Client: What chemical problem does this site pose?

Consultant: The target, a bacterial TlpA family protein disulfide reductase, offers a greasy N-terminal helix and a C-terminal helix that mixes small nonpolar side chains with charged ones. A binder has to cover the nonpolar surface while accommodating the polar groups around it.

Client: Here is the target: MSLRSWTAALIVGFALSSPALAADKASDFTLRDLAGQEVRLAEQAGKVVVLSFWATWCGPCKEEMPHLSKMYNEKKAAGLVVLSISTDDARSASKVKPFIEKMGYTFPVLLDRESTVIGAYNPSKTLPFTVIVDRQGNIAHVASGYNPGDEVAIAQKVDALLAL

And here is the starting binder, an 88-residue minibinder with two helices: SIDELLIATIKYLKRKEKKMEEVLKKMEKDYKKLKDDIAKNPENKAKNMNRLMMMEELIREMRRRIKLHKIKIAIVIILSIITMNMPD

In silico complex, binder last:
Amino acid sequence: MSLRSWTAALIVGFALSSPALAADKASDFTLRDLAGQEVRLAEQAGKVVVLSFWATWCGPCKEEMPHLSKMYNEKKAAGLVVLSISTDDARSASKVKPFIEKMGYTFPVLLDRESTVIGAYNPSKTLPFTVIVDRQGNIAHVASGYNPGDEVAIAQKVDALLAL
Amino acid sequence: SIDELLIATIKYLKRKEKKMEEVLKKMEKDYKKLKDDIAKNPENKAKNMNRLMMMEELIREMRRRIKLHKIKIAIVIILSIITMNMPD
């Protein structure tokens, strides 16, 4: 390769690079969805990922979910993935699929029946718990609890990350 | 050609800048609306102030990212001009 070609390659690489940050890498995991198919977080690289931890018995979680569904449907073509992670244990896990079908949610729903994945992200395991992961796999935002209106800031953060 | 690649790279970065500015404009609009709502309905001020502060931080971060992106574009343009004028 000529000197011109090498310099051009460096310029393009610099132009396409993201700023290097000392950022918290999101812990990888693999969970099964409602159809039994494995979904791995690391395979979502290049997309903005919203991890939404909930349970069928969690009222505030269910208040948040319609807003996440709307955001997912509006922004999935732009590179948003919503991973809805149920922390229902074996005794309540059977309620997850009927609830999702009744509400008509189309985002991926994963089962964390032993609460292992939520425990890695939130040791207290309090619900709802939301994590936004950027395109490079780093944690960009964490939200504990839900109050009506909080979805606006989450959508703003998602929009900012999708623009990158 | 190398020149066409560098020009396409600059165009890509400028398109991304425009998209980032459009997002910021929407964020600022939503922030202003919440601020006005707080002024009209002060009874929910404590709750809404936390939301307002969170939105303000996100806007500040987005402005910083846009500024850094504009600096990157300037650097890429300068280096591209130098490269396009290099002998083979």

Consultant: All the structures and binding changes I describe are computed, and none is confirmed by measurement. Each variant is compared with the template, meaning the best design so far.

Client: Do the binder swaps D3Y, L58V and T83N together leave binding intact?

Consultant: Yes, predicted binding is essentially untouched, so the template stays. In the first helix, Y3 gives up a salt bridge to the target's R4. In the second, N83 adds hydrogen bonds to the target's R4 and T7, and V58 touches its Q156 as well as K157. Gains and losses may cancel.

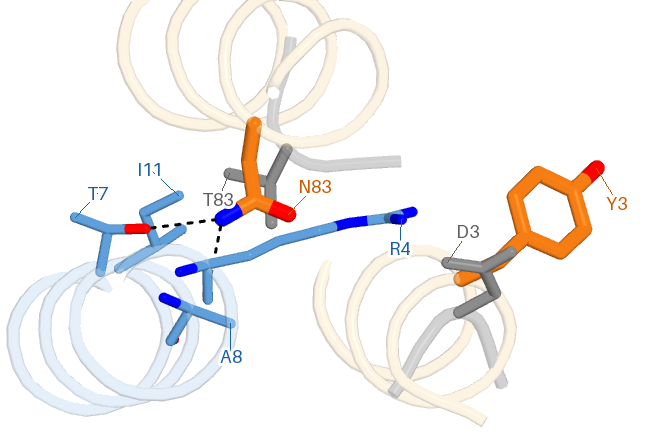
T83N and D3Y near the target's R4, T7, A8 and I11, with old side chains gray, new ones orange and target residues blue. In every panel, a dashed line is a polar contact in that particular model; some don't hold up in repeat predictions, and the text doesn't count them.

Client: True or false: the K32E variant binds less tightly than the template.

Consultant: False; predicted binding is roughly equal. This first-helix position makes no steady target contact with either charge, which probably explains the indifference.

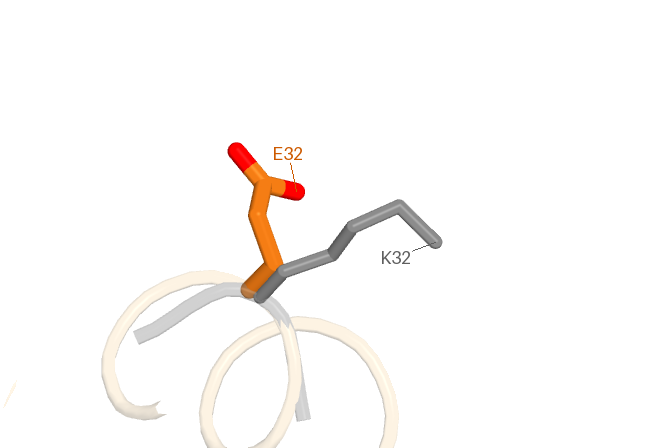
K32E, with no target residue close enough to draw.

Client: Suppose V23N and K72W are present. Is the binder poorer?

Consultant: Yes, it is predicted to be poorer, and the pose is too uncertain to read. In the template, V23 rests against the target's D159, while K72 hydrogen-bonds to the backbone of its F14, A15 and S17. Either swap could be responsible.

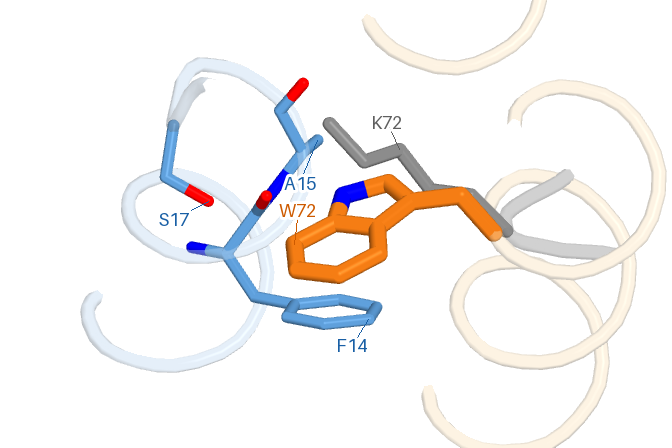
K72W laid onto the earlier design's pose, beside the target's F14, A15 and S17.

Client: Does binding survive L6H with L58Y?

Consultant: Yes, it is modelled as about the same. H6 keeps leucine's contacts with the target's A8 and I11. Y58 lies against its Q156 and K157 and hydrogen-bonds to H141, but the pair brings no net advantage.

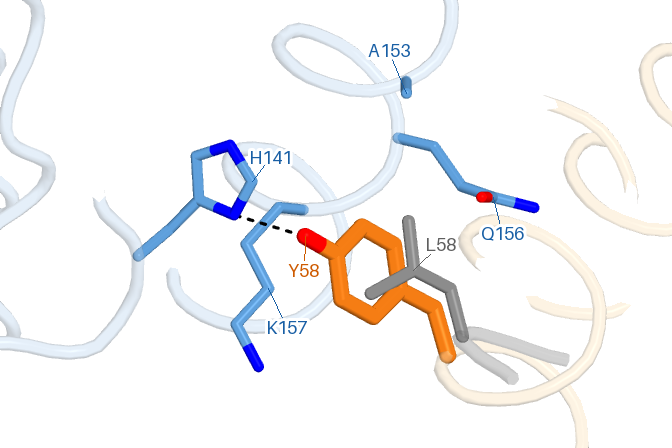
L58Y with the target's H141, A153, Q156 and K157.

Client: True or false: L6V with K16W loosens binding.

Consultant: True, predicted binding is weaker, with no reliable pose. Valine may be too short to reach the target's A8 and I11, or tryptophan too bulky where K16 meets its L164. This variant cannot separate the two.

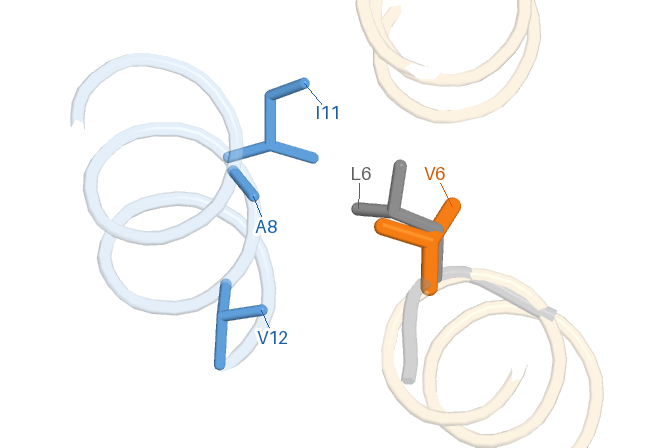
L6V laid onto the earlier design's pose, near the target's A8, I11 and V12.

Client: Suppose K19F is present. Does the binder suffer?

Consultant: No, it is expected to be about as good as before. K19 has no steady partner, whereas the ring lies against the target's L162 and A163. Added nonpolar contact here apparently buys little.

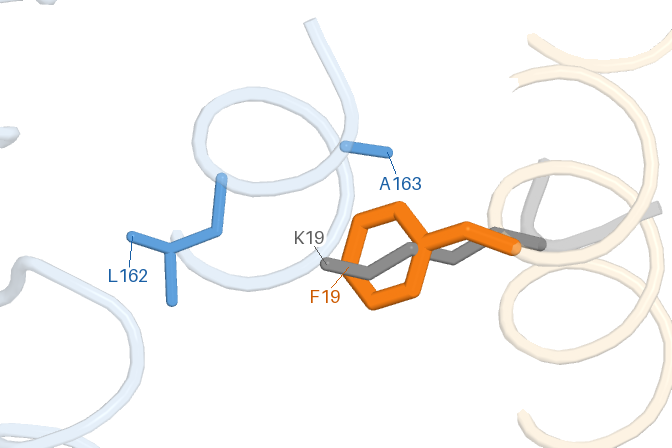
K19F beside the target's L162 and A163.

Client: Do D3L, L6A and V76Y leave binding intact?

Consultant: No, they impair predicted binding and leave the pose unresolved. All three positions face the target's N-terminal helix: D3 pairs with its R4, L6 covers A8 and I11, and V76 meets F14 and A15. Lost charge, lost bulk or crowding could each contribute.

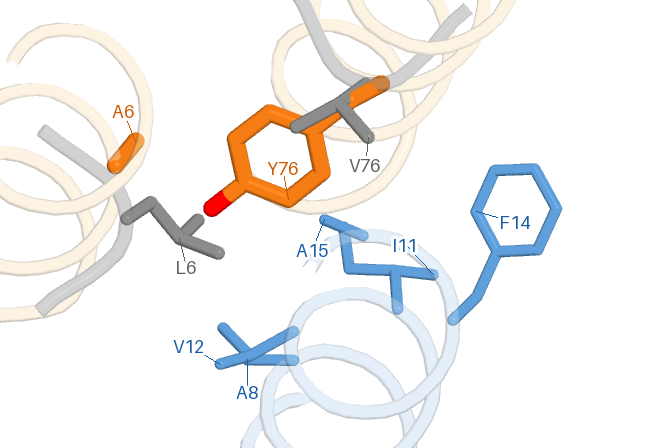
V76Y and L6A with the target's A8, I11, V12, F14 and A15.

Client: True or false: the E61Y variant binds less tightly.

Consultant: False; computed binding is roughly level. Previously without a steady partner, this second-helix position now hydrogen-bonds to the target's D134 and touches its L161. But the binder's K16, V23 and K47 lose contacts, which may offset that.

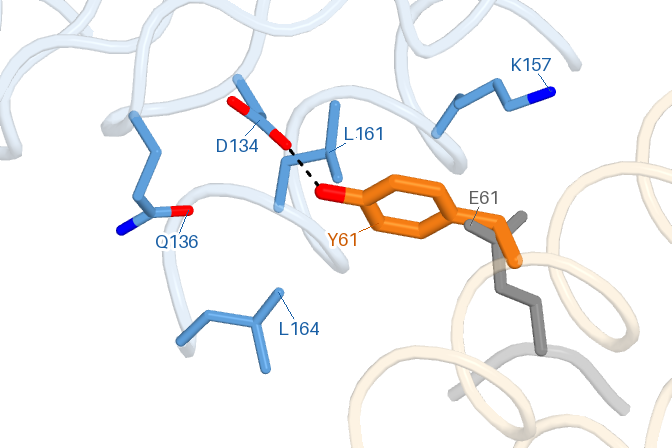
E61Y among the target's D134, Q136, K157, L161 and L164.

Client: Suppose L58T is present. Is this a poorer binder?

Consultant: No, it is predicted to be far better, and it becomes the template. Leucine touches the target's K157; threonine touches both Q156 and K157. The binder's V23, M27 and M54 also gain contacts with the target's A163, A160 and I154, respectively.

My inference is that a compact, partly polar side chain suits these polar neighbors and lets the helices settle together. Size alone may not suffice, since the valine variant shows no gain, though it carries other swaps.

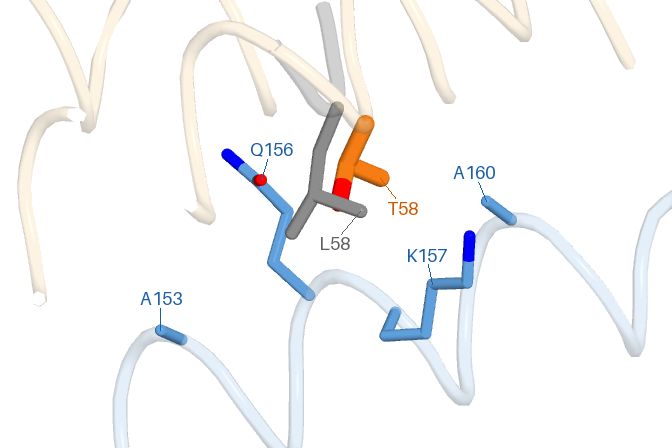
L58T with the target's A153, Q156, K157 and A160.

Client: Does binding hold up with D3E, L79Y and D88S?

Consultant: No, predicted binding weakens. E3 keeps the salt bridge to the target's R4, but S88, in the binder's tail, loses its own. Y79 extends beyond leucine's contact with the target's I11 to hydrogen-bond with T7 and the A8 backbone, while the binder's L6 loses A8 and I11. The new bonds seemingly fail to repay the lost packing and charge pairing.

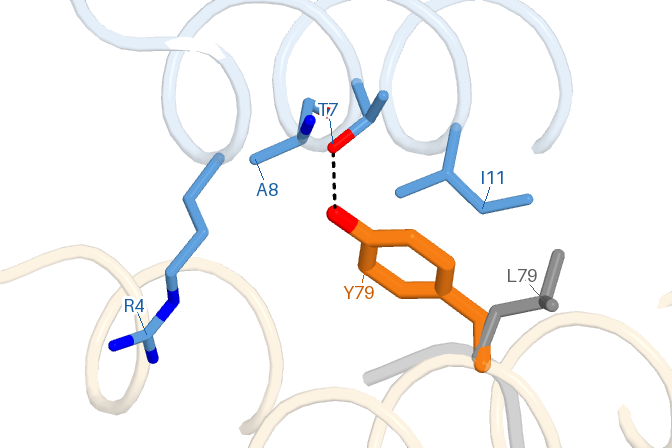
L79Y near the target's R4, T7, A8 and I11.

Client: True or false: M27N with R64H binds less tightly.

Consultant: False; it is predicted to bind more tightly, and both swaps enter the template. N27 stays against the target's Q156 but lets go of A160. The binder's D30 now hydrogen-bonds to Q156, and its T58 to K157. Position 64 has no steady contact before or after. Better polar pairing is plausible, but neither swap earns the credit alone.

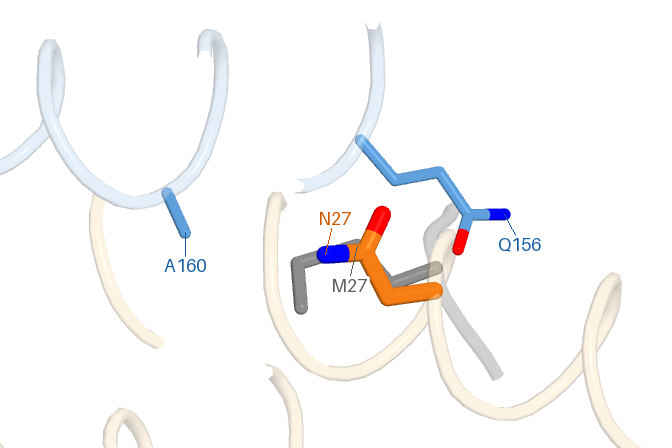
M27N beside the target's Q156 and A160.

Client: Suppose we have M54F. Does the binder get worse?

Consultant: No, it is modelled as about equally good, so the template keeps methionine. Both side chains nestle against the target's H141, A153, I154 and K157, although the binder's T58 loses its hydrogen bond. The patch seems to accept either large nonpolar group.

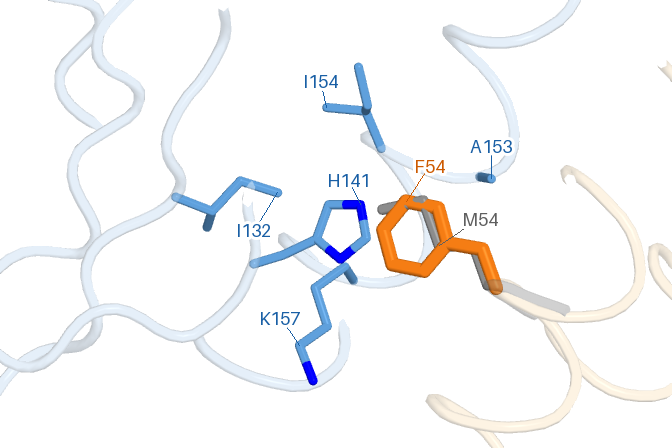
M54F with the target's I132, H141, A153, I154 and K157.

Client: Do N48K, M54F and R65H together leave binding intact?

Consultant: Yes, and they improve predicted binding, so all three join the template. Position 48 has no steady contact either way, F54 covers the same patch as methionine, and H65 keeps arginine's contact with the target's L164. The binder's N27 and K47 gain hydrogen bonds to the target's Q156 and N147, while T58 loses its bond to K157.

Removing positive charge near K157 might help, as R65 lies close to it in the starting design. M54F alone shows no gain, and the contacts don't settle the cause.

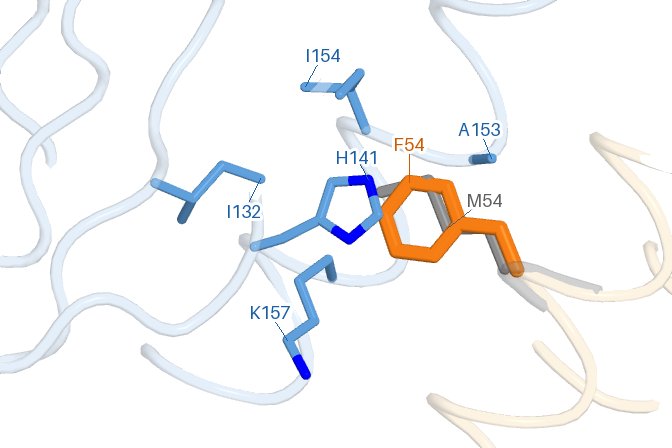
M54F in this variant, among the target's I132, H141, A153, I154 and K157.

Client: True or false: K72W by itself weakens binding.

Consultant: True, the prediction is weaker binding. Lysine hydrogen-bonds to the target's backbone at F14, A15 and S17, while tryptophan keeps only the A15 bond and some packing on F14. The binder's I75 also loses F14. Lysine's flexible ammonium tip probably suits the carbonyls at this helix end better than a rigid ring does, which also fits the V23N/K72W result.

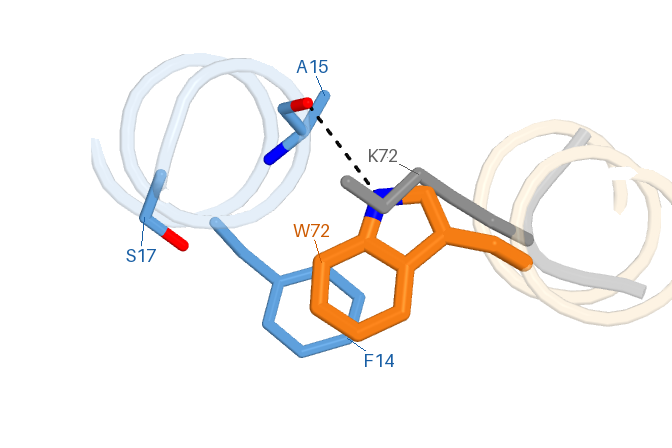
K72W beside the target's F14, A15 and S17.

Client: Suppose L6A and K16E are present. Is the binder poorer?

Consultant: Yes, far poorer by prediction. A6 no longer reaches the target's A8 and I11, and E16 leaves its L164 and only grazes A163. Every variant with alanine or valine at binder position 6 fares worse, whereas the histidine one holds level. That suggests reach matters, though none of these swaps occurs alone.

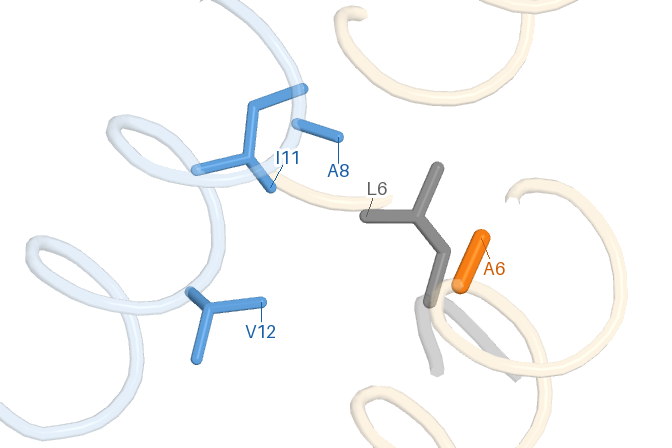
L6A near the target's A8, I11 and V12.

Client: Does binding withstand F54M with T58S?

Consultant: No, predicted binding falls sharply. M54 keeps the target's H141, A153 and I154 but loses K157, and S58 merely brushes Q156, K157 and A160. Since methionine and phenylalanine are interchangeable in an earlier template, I suspect the loss of threonine's methyl group, but the swaps are not separated here.

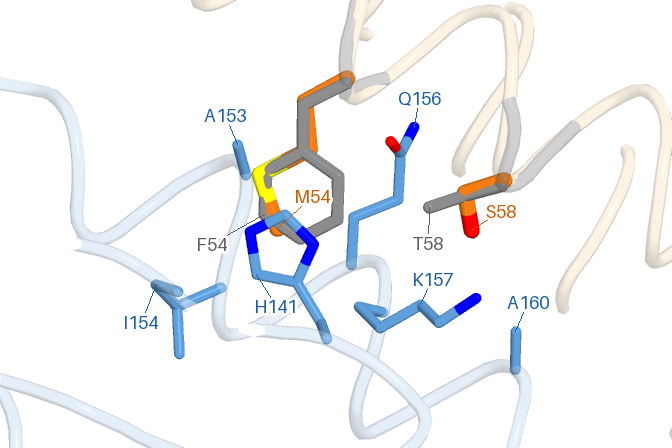
F54M and T58S with the target's H141, A153, I154, Q156, K157 and A160.

Client: Which design comes out best overall?

Consultant: The one carrying M27N, N48K, M54F, L58T, R64H and R65H. It is predicted to bind far better than the start, with a confidently modelled interface.

Its sequence is: SIDELLIATIKYLKRKEKKMEEVLKKNEKDYKKLKDDIAKNPENKAKKMNRLMFMEETIREMRHHIKLHKIKIAIVIILSIITMNMPD

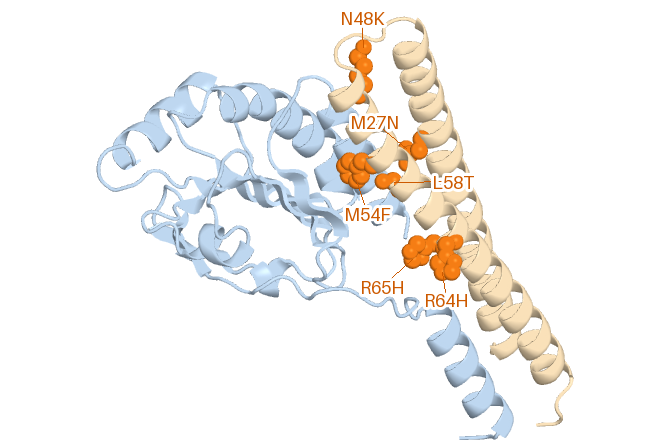
The final complex, with the target pale blue, the binder pale orange and side chains that differ from the start as orange spheres.

Client: So what does this target want from a binder?

Consultant: Along the target's C-terminal helix, the predictions favor compact threonine at binder position 58, the clearest single gain, and a large nonpolar side chain at 54 against H141, A153 and I154. Polar partners complete that face in the final model: the binder's N27, R51 and E61 meet the target's Q156, D150 and K157.

Along the N-terminal helix, they favor lysine at binder position 72 for the exposed backbone, enough bulk at 6 to cover A8 and I11, and nonpolar side chains at 76 and 79. Acids at 3 and 88 pair with the target's R4, though the one at 3 can be lost in a variant that holds level.

They argue against tryptophan at 72 and, less certainly because the swaps come in groups, against shrinking 6, replacing lysine at 16 or trimming 58 to serine. Extra aromatic contacts at 19 or 61 bring no predicted benefit.